# Stepwise replacements in an antibody against an ArsR-type protein

The target is an HTH arsR-type domain-containing protein from Companilactobacillus.

Target sequence: MTIEQTVKVHRALGDITRFKIVLHLQNGRSLCPSDLSHELNEIPASTLSHHLKVLIDCGLLIREKSGTYIDYSLNFKIAEKFLTKIEIGD

Starting antibody Fv, with VH and VL each numbered sequentially: VH: QVQLVQSGAEVRKPGASTKVSCKASGYTFTYFIIHWVRQAPGQGLEWMGIITIPWAFITYAQKLQGRVTMTRDTSTSTVYMELSSLRSEDTAVYYCARLEYDYDTGYWILDYWGQGTLVTVSS VL: QSVLTQPSSVSGTPGQRVTISCSGSSSNIRRYTVNWYQQLPGTAPKLLIYGDDYRPSGVPDRFSGSKSGTSASLAISGLQSEDEADYYCAARDRRLNVTVFGGGTKLTVL

A model of the two together, with the target as the first chain:
């Protein structure tokens, strides 16, 4: 990883909402934006879309296409370097 | 080259336990998810569960919940599947398989499978 | 009873085209992509089709996948004797939160 990409990952994880998104995906599941909005107490779609873009741009998330659906999952190649196992309720 | 090499065939009595190993080589073990799938003689494939390797998060097939345990050892690049309280219907070939994201197409694939481990449950 | 329904067997003669159907629901095939696996006798399954209709490297273009609504189909053109195998469809299922397989289809080449 370059220094620039590493800084982008740290900046992306420096936000509580983005960190929660990552934790919801740490178990290897894939979630669509409506599922993620539900997990995040129904945050606005435009706000969620912005957060997902930041996480995609730094490499922490992977986008999977399924017809008209887009699902998001954690990129383990990047995430395992920056995350430990964290209980969601804490 | 990527390989998943499983432990050898086993014969067990009803009520016993079995533990199948799957040793990975030729790739970075912590980057992937491992699926377990079984196949009874003359039957189709049955998904058993997944384990994420970096943090060992596990999802089991609901009908196996309470009897199956999946673990991994990152120092030996090995995953394990243990099935307890064995019944005759647990006789099957057990497979491990690696899940990978294909960056070219944007789809998830099970690109490598172990050779399978026959577990026979007989009295 | 598989969540995904496949015919138990299909047959064809060399050079012909055969199709294998896979019937599911809005919680699996309509929602998620379908993968197909080929299993030759005595071997582990091998990925044949992924993402509904993509072929991995090394799979001949006579194998093709398609999906419409809650049904998927594997087509094999130019049938060859070495195509005799079991074929499985697979997809995620949103309601079960697992991967589900079809019951498998035995292809016989006459």
């Amino acid at each position: 990883m370059t220094i620039e990409q590493t800084v982008k990952v740290h900046r992306a994880l420096g936000d509580i909402t983005r960190f929660k998104i990552v934790l919801h995906l740490q178990n290897g599941r894939s979630l669509c934006p409506s599922d993620l909005s539900h997990e995040l107490n129904e945050i606005p779609a435009s706000t969620l879309s912005h957060h997902l873009k930041v996480l995609i741009d730094c490499g922490l998330l992977i986008r999977e296409k399924s017809g008209t659906y887009i699902d998001y999952s954690l990129n383990f190649k990047i995430a395992e370097k920056f995350l430990t196992k964290i209980e969601i309720g804490d | 080259q990527v390989q998943l090499v499983q432990s050898g065939a086993e014969v067990r009595k009803p009520g016993a336990s079995t533990k199948v190993s799957c040793k990975a080589s030729g790739y970075t073990f912590t980057y992937f998810i491992i699926h377990w799938v079984r196949q009874a003689p003359g039957q189709g494939l049955e998904w058993m569960g997944i384990i994420t390797i970096p943090w060992a998060f596990i999802t089991y097939a609901q009908k196996l919940q309470g009897r199956v345990t999946m673990t991994r050892d990152t120092s030996t690049s090995t995953v394990y599947m243990e099935l307890s309280s064995l019944r005759s219907e647990d006789t099957a070939v057990y497979y491990c398989a690696r899940l990978e994201y294909d960056y070219d197409t944007g789809y998830w694939i099970l690109d490598y499978w172990g050779q399978g481990t026959l577990v026979t449950v007989s009295s | 009873q598989s969540v995904l329904t496949q015919p138990s067997s299909v047959s064809g003669t060399p050079g012909q085209r055969v199709t294998i159907s896979c019937s599911g629901s809005s919680s699996n095939i309509r929602r998620y992509t379908v993968n197909w696996y080929q299993q030759l006798p005595g071997t582990a399954p091998k990925l044949l089709i992924y993402g509904d209709d993509y072929r991995p490297s090394g799979v001949p273009d006579r194998f093709s996948g398609s999906k419409s609504g809650t049904s998927a189909s594997l087509a094999i053109s130019g049938l060859q004797s070495e195509d005799e195998a079991d074929y499985y469809c697979a997809a995620r299922d949103r309601r079960l939160n697992v991967t589900v397989f079809g019951g498998g289809t035995k292809l016989t080449v006459l």

All structures and binding effects described here are inferred by computation, and none has been observed experimentally.

## Step 1: VH Y31K and VH T52E

Together, these replacements are predicted to be highly damaging. In the starting design, VH Tyr31 in CDR-H1 lies against the target's helical residues Lys77 and Glu80, while VH Thr52 in CDR-H2 meets target Asn27 and Phe76. The variant cannot be placed reliably on the target, so its contacts are unknown. A lysine near target Lys77 or a glutamate against the Phe76 ring could each be costly, but their effects cannot be separated. The starting design remains the incumbent, the best design so far.

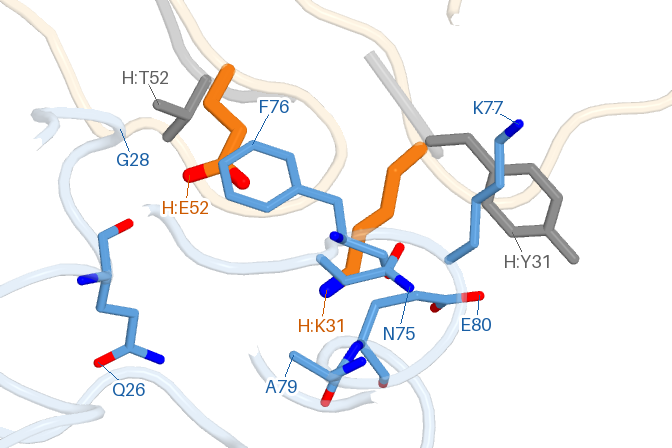
VH T52E and Y31K are laid onto the earlier pose near target Phe76, Lys77 and Glu80, with old side chains gray, new ones orange and target residues blue. These views use one predicted model apiece and draw its polar contacts as dashes; the text goes by what most predictions agree on, which may be fewer bonds.

## Step 2: VH W108F

This replacement is computed to be favorable. VH Trp108 in CDR-H3 rests on the target's strand residues Ile62, Glu64 and Ser73. Phenylalanine keeps the last two and gives up Ile62, while nearby VH Gly106 gains a backbone-to-backbone hydrogen bond with target Lys65. The smaller ring may let the loop settle against the strand edge. VH W108F joins the incumbent.

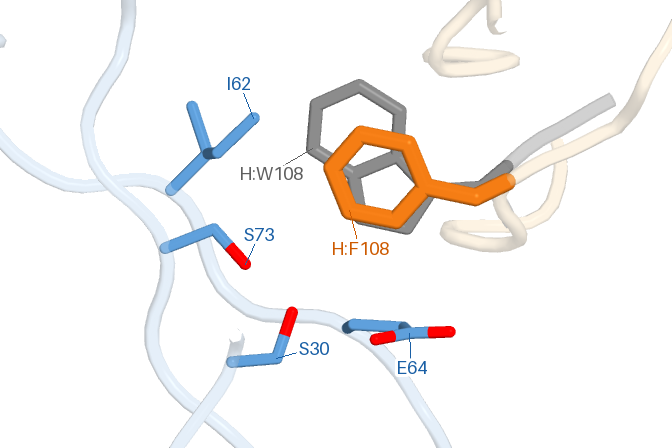
VH W108F is shown with target Ser30, Ile62, Glu64 and Ser73.

## Step 3: VH Y101Q and VL R31K

The double variant is predicted to bind far more weakly. VH Tyr101 in CDR-H3 covers target Ile62 and Arg63 and hydrogen-bonds to the Arg63 backbone. Glutamine retains Ile62 but bonds to target Ser73 instead. VL Arg31 in CDR-L1 hydrogen-bonds to target Ser66, leans on Tyr69 and forms a salt bridge with Asp71, whereas lysine keeps only the Tyr69 contact.

VH Gly106 and Tyr107 also let go of target Lys65, and a new bond from VL Tyr32 to target Asp71 does not appear to compensate. Lysine preserves charge but lacks arginine's broad hydrogen-bonding group, which may matter here, though either replacement could drive the loss. Neither is kept.

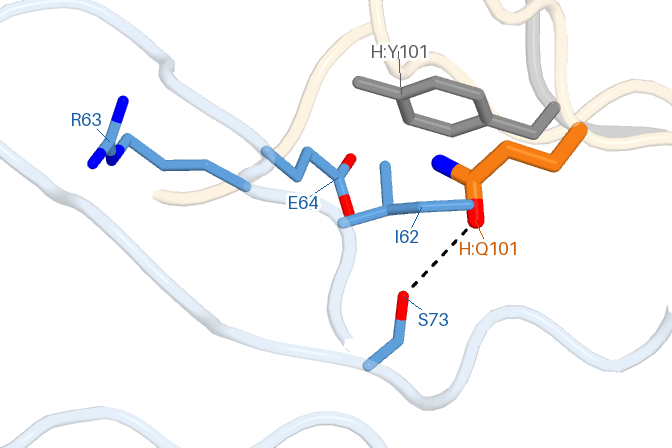
VH Y101Q is shown with target Ile62, Arg63, Glu64 and Ser73.

## Step 4: VH Y31E

Glutamate here is predicted to be tolerated, with no clear gain. Like the tyrosine, VH Glu31 lies against target Lys77 and Glu80. It adds a salt bridge to target Lys81 but brings its negative charge close to Glu80, so attraction and repulsion may roughly cancel. The incumbent keeps tyrosine.

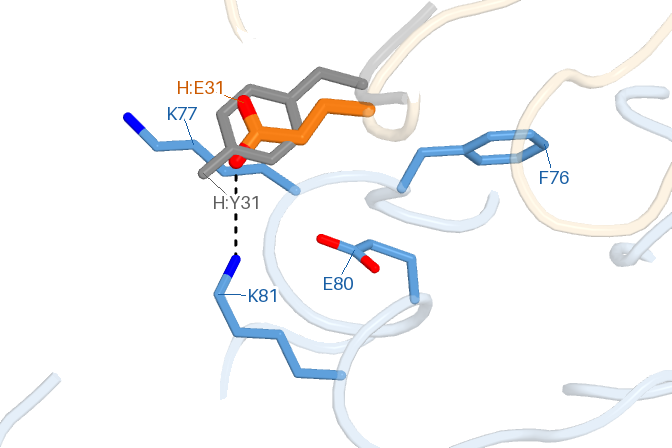
VH Y31E is shown with target Phe76, Lys77, Glu80 and Lys81.

## Step 5: VL Y32Q

This CDR-L1 replacement is predicted to be harmless but no improvement. VL Tyr32 only grazes target Ser66 and Asp71, and glutamine does the same. With so little contact, the ring probably has little to contribute. The incumbent is unchanged.

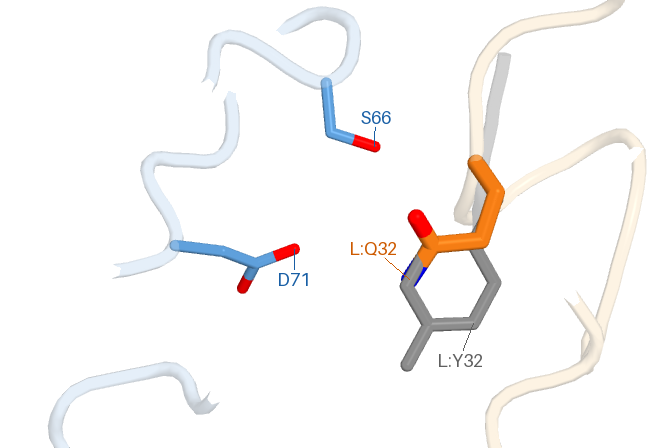
VL Y32Q is shown with target Ser66 and Asp71.

## Step 6: VH I33P

Proline at this CDR-H1 position is expected to hurt. VH Ile33 touches both Gly28 in a target loop and the ring of target Phe76. Proline reaches only Phe76, although VH Thr30 gains a hydrogen bond to target Glu80. The shorter side chain probably fills the space less well, and proline may also constrain the backbone awkwardly. Isoleucine stays.

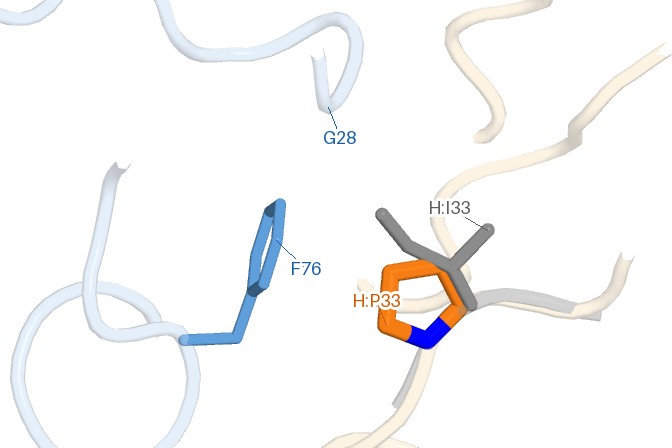
VH I33P is shown with target Gly28 and Phe76.

## Step 7: VH F57I and VL V98A

The pair is predicted to be advantageous. In CDR-H2, VH Ile57 meets the same target residues as the phenylalanine did: Gln26, Asn27 and Lys85. At VL position 98 in CDR-L3, neither valine nor alanine has a persistent target contact. The contacts therefore do not explain the gain, and neither replacement can be credited alone. Both enter the incumbent.

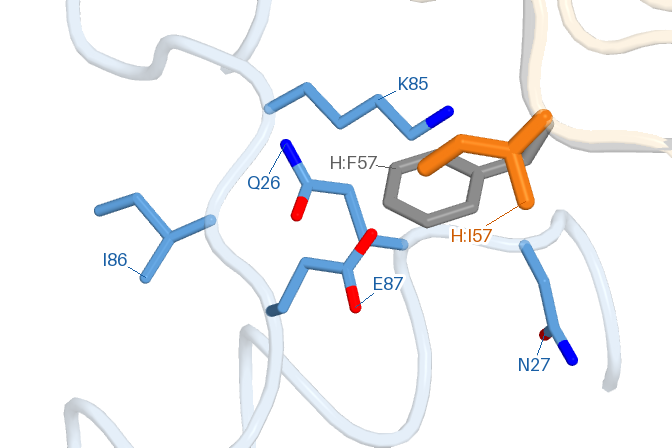
VH F57I is shown with target Gln26, Asn27, Lys85, Ile86 and Glu87.

## Step 8: VH I57Y and VH G106Y

These two tyrosines are computed to be about neutral together. VH Tyr57 keeps the isoleucine's contacts and adds hydrogen bonds to target Gln26 and the backbone of target Ile86. VH Tyr106 preserves the glycine's backbone bond to target Lys65 and also lies against that residue. New polar contacts often just replace bonds to water, which may be why these bring no evident benefit. Neither replacement is carried forward.

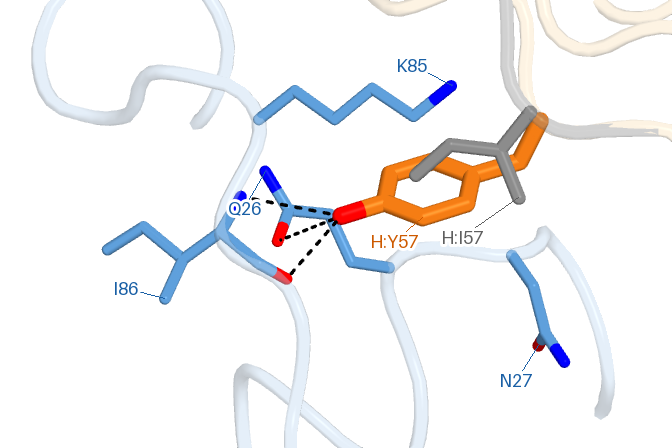
VH I57Y is shown with target Gln26, Asn27, Lys85 and Ile86.

## Step 9: VL R94Y

The replacement is predicted to be tolerated, leaving binding about the same. VL Arg94 in CDR-L3 forms a salt bridge with Asp35 on a target helix, while tyrosine makes no lasting contact. The bridge seems to contribute little, as is common for charge pairs exposed to water. The incumbent retains arginine.

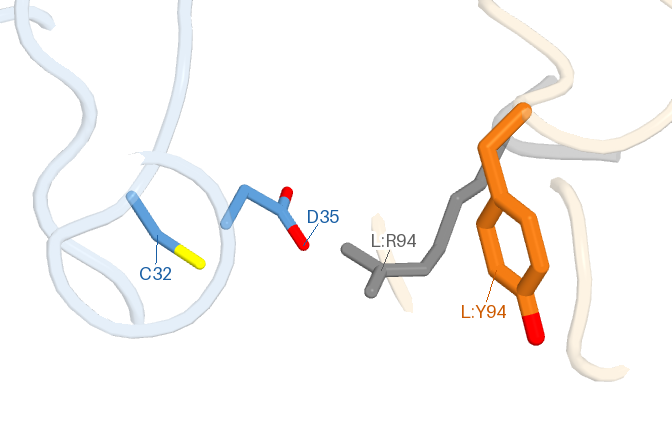
VL R94Y is shown with target Cys32 and Asp35.

## Step 10: VH Y103N and VH G106S

This CDR-H3 pair is computed to be unfavorable. VH Tyr103 only brushes target Asn75 and Lys77, and asparagine loses even that. VH Ser106 sits loosely beside target Arg63, Glu64 and Lys65 without the glycine's backbone bond to Lys65. VH Tyr107 also loses its contact with that lysine, while VL Arg92 gains a hydrogen bond to target Ser30.

A looser hold on the strand is a plausible cause, though either replacement might produce it. Simple crowding at VH position 106 is unlikely, since tyrosine kept the bond in step 8. Both replacements are dropped.

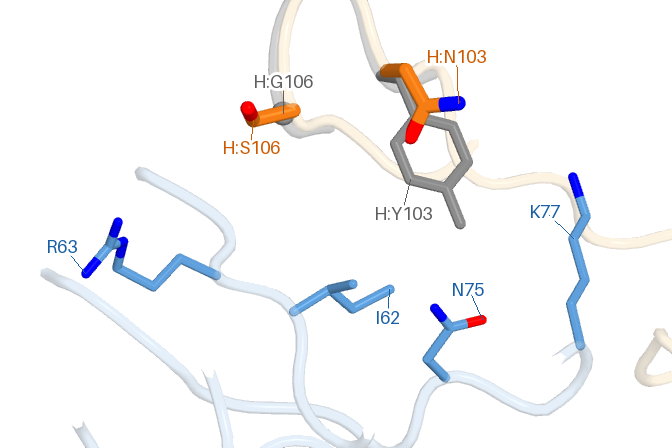
VH G106S and Y103N are shown with target Ile62, Arg63, Asn75 and Lys77.

## Step 11: VH P54D

Aspartate at this CDR-H2 position is expected to hurt severely. VH Pro54 sits against target Phe76 and Glu80, and the variant has no dependable modelled binding arrangement. Aspartate would put a negative charge beside an aromatic ring and another acid, while removing proline's restraint on the loop. Any of these could contribute. Proline is retained.

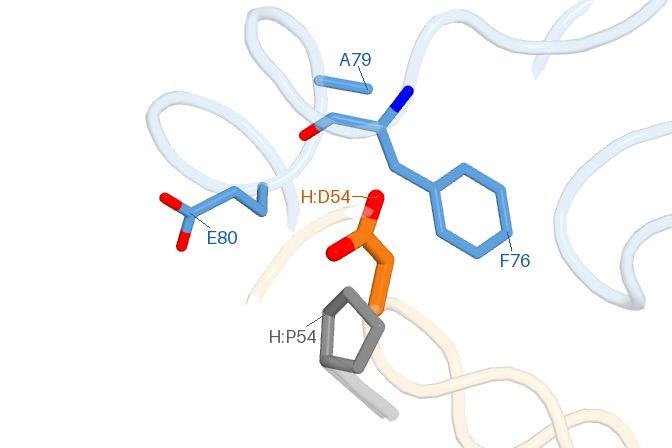
VH P54D is laid onto the earlier pose beside target Phe76, Ala79 and Glu80.

## Step 12: VH Y31E

On the present incumbent, this replacement is predicted to be strongly harmful. VH Glu31 forms a salt bridge with target Lys77 but lacks the tyrosine's contact with Glu80. Its neighbors suffer too: VH Ile33 leaves target Gly28, VH Thr52 leaves target Asn27, and VH Trp55 loses its hydrogen bond to the backbone of target Leu83. Farther away, VH Phe108 reaches target Ile62 and VL Lys67 bonds to target Ser66, suggesting a shifted fit.

The same replacement was about neutral in step 4, before VH F57I and VL V98A. The difference may reflect that background or uncertainty in the prediction, so tolerance in one design is no guarantee in another. Tyrosine stays.

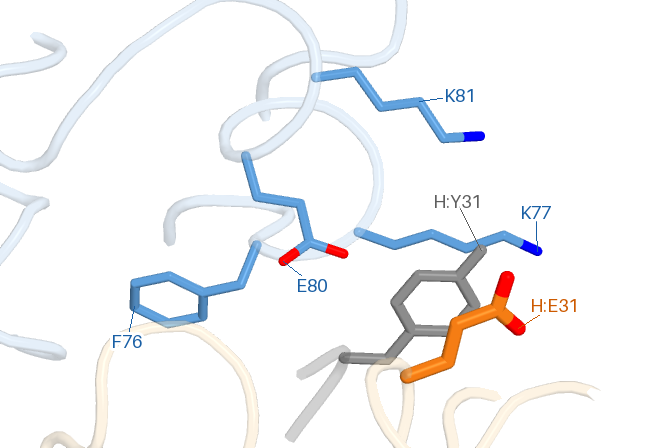
VH Y31E is shown with target Phe76, Lys77, Glu80 and Lys81.

## Step 13: VH Y103W

Tryptophan here is expected neither to help nor to hurt. It exchanges the tyrosine's marginal contacts with target Asn75 and Lys77 for contact with target Ile62. VH Tyr101 already covers that isoleucine, so another ring may add little. The incumbent stands.

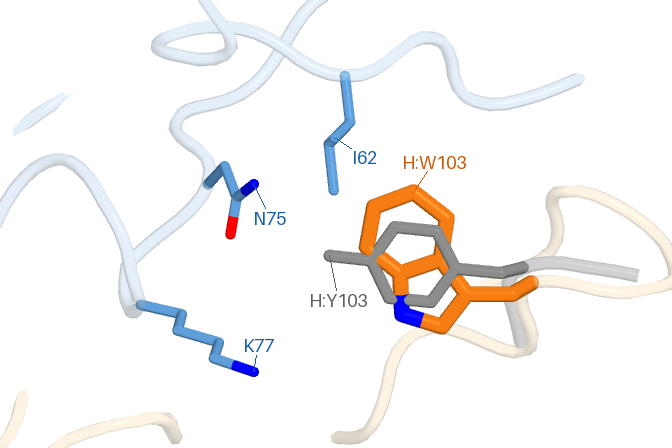
VH Y103W is shown with target Ile62, Asn75 and Lys77.

## Step 14: VH Y31R and VH Y101D

The combination is computed to be very unfavorable. It removes the ring of VH Tyr31 from target Lys77 and Glu80, and that of VH Tyr101 from target Ile62 and Arg63. No trustworthy complex emerges, so the new side chains cannot be judged individually. Arginine might be repelled by target Lys77, and aspartate is probably too short and polar to do the tyrosine's work on the strand. Neither is adopted.

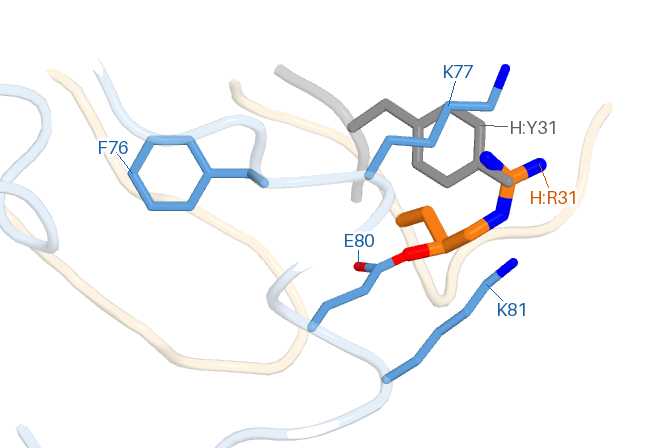
VH Y31R is shown with target Phe76, Lys77, Glu80 and Lys81.

## Step 15: VH Y101W

This variant is predicted to bind more weakly. Tryptophan still touches target Ile62, but loses the tyrosine's contact with Arg63 and the hydrogen bond to its backbone. The bond between VH Gly106 and target Lys65 disappears as well. Both bonds were also lost in the glutamine-containing variant of step 3, suggesting that tyrosine's shape and hydroxyl help position the whole loop. The incumbent keeps VH Tyr101.

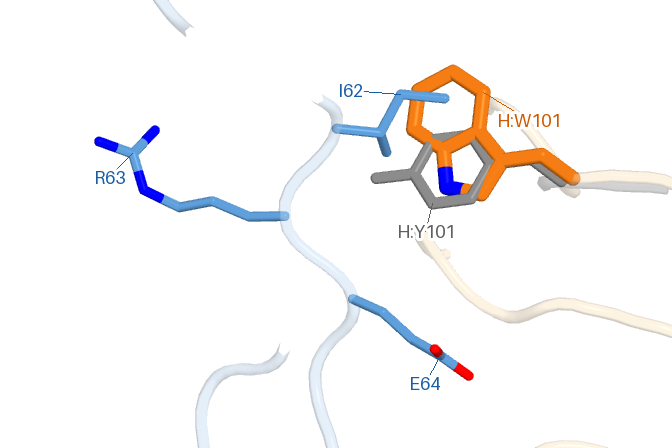
VH Y101W is shown with target Ile62, Arg63 and Glu64.

## Step 16: VH F32Y

Adding a hydroxyl at this CDR-H1 position is predicted to be helpful. VH Phe32 makes only a glancing contact with target Phe76, whereas tyrosine lies against target Lys77. VH Glu100 also regains a salt bridge to that lysine, one present in the starting design. The more polar ring may help hold the lysine where the glutamate can reach it. VH F32Y becomes part of the incumbent.

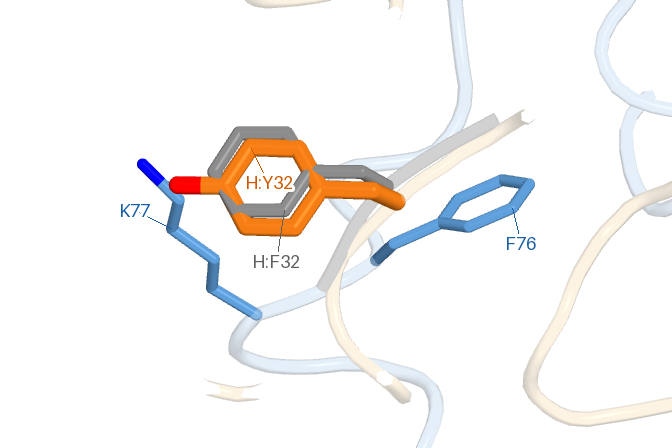
VH F32Y is shown with target Phe76 and Lys77.

## Step 17: VH G106Y

On its own, this replacement is predicted to be harmless, without clear benefit. As in step 8, tyrosine keeps the glycine's backbone bond to target Lys65 and adds contact with that residue. The site evidently has room for a ring, but the backbone interaction seems to matter more. Glycine remains.

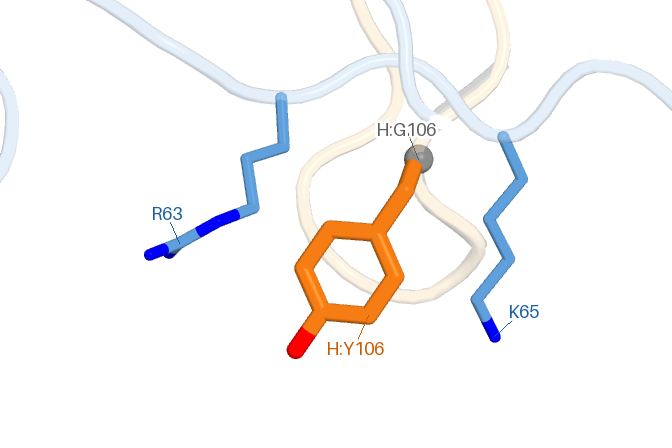
VH G106Y is shown with target Arg63 and Lys65.

## The final design

The best design carries VH F32Y, VH F57I, VH W108F and VL V98A. It is predicted to bind far more tightly than the starting antibody, and its interface is modelled with confidence.

Final sequence: VH: QVQLVQSGAEVRKPGASTKVSCKASGYTFTYYIIHWVRQAPGQGLEWMGIITIPWAIITYAQKLQGRVTMTRDTSTSTVYMELSSLRSEDTAVYYCARLEYDYDTGYFILDYWGQGTLVTVSS VL: QSVLTQPSSVSGTPGQRVTISCSGSSSNIRRYTVNWYQQLPGTAPKLLIYGDDYRPSGVPDRFSGSKSGTSASLAISGLQSEDEADYYCAARDRRLNATVFGGGTKLTVL

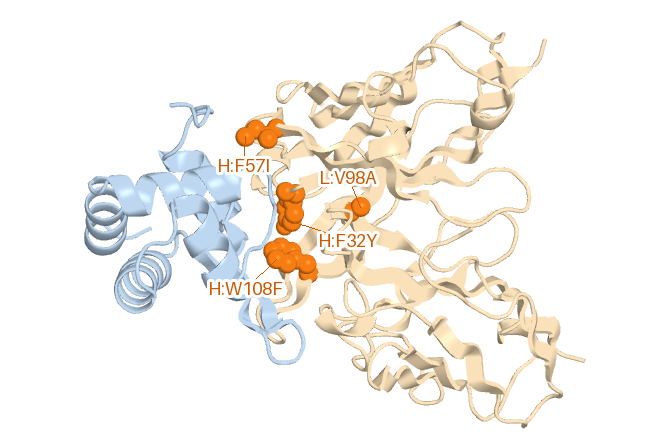
The final complex is shown with the target pale blue, the binder pale orange and side chains that differ from the start as orange spheres.

## What this target wants from a binder

The predictions favor a close, largely uncharged fit around the target's Phe76 and Glu80. VH Ile33, Thr52, Pro54 and Trp55 surround Phe76, with the tryptophan also bonding to the target's Leu83 backbone, although its importance was never tested by replacement. Beside them, target Lys77 is best served by tyrosines at VH positions 31 and 32, with VH Glu100 as its charge partner.

Along the target's strands, the predictions favor backbone hydrogen bonds from VH Tyr101 to target Arg63 and from VH position 106 to target Lys65. Phenylalanine is preferred over tryptophan at VH position 108. VL Arg31 is worth preserving for its contacts with target Ser66, Tyr69 and Asp71, though it was changed only as part of a pair. Isoleucine at VH position 57 is likewise supported only alongside VL Ala98. There appears to be more freedom at VL positions 32 and 94, and room for tryptophan at VH position 103.

The predictions argue against aspartate at VH position 54, proline at VH position 33 and any of the tested substitutes for VH Tyr101. Charged residues at VH position 31 are risky as well. Extra hydrogen bonds or salt bridges are not expected to help when they come at the cost of the existing fit.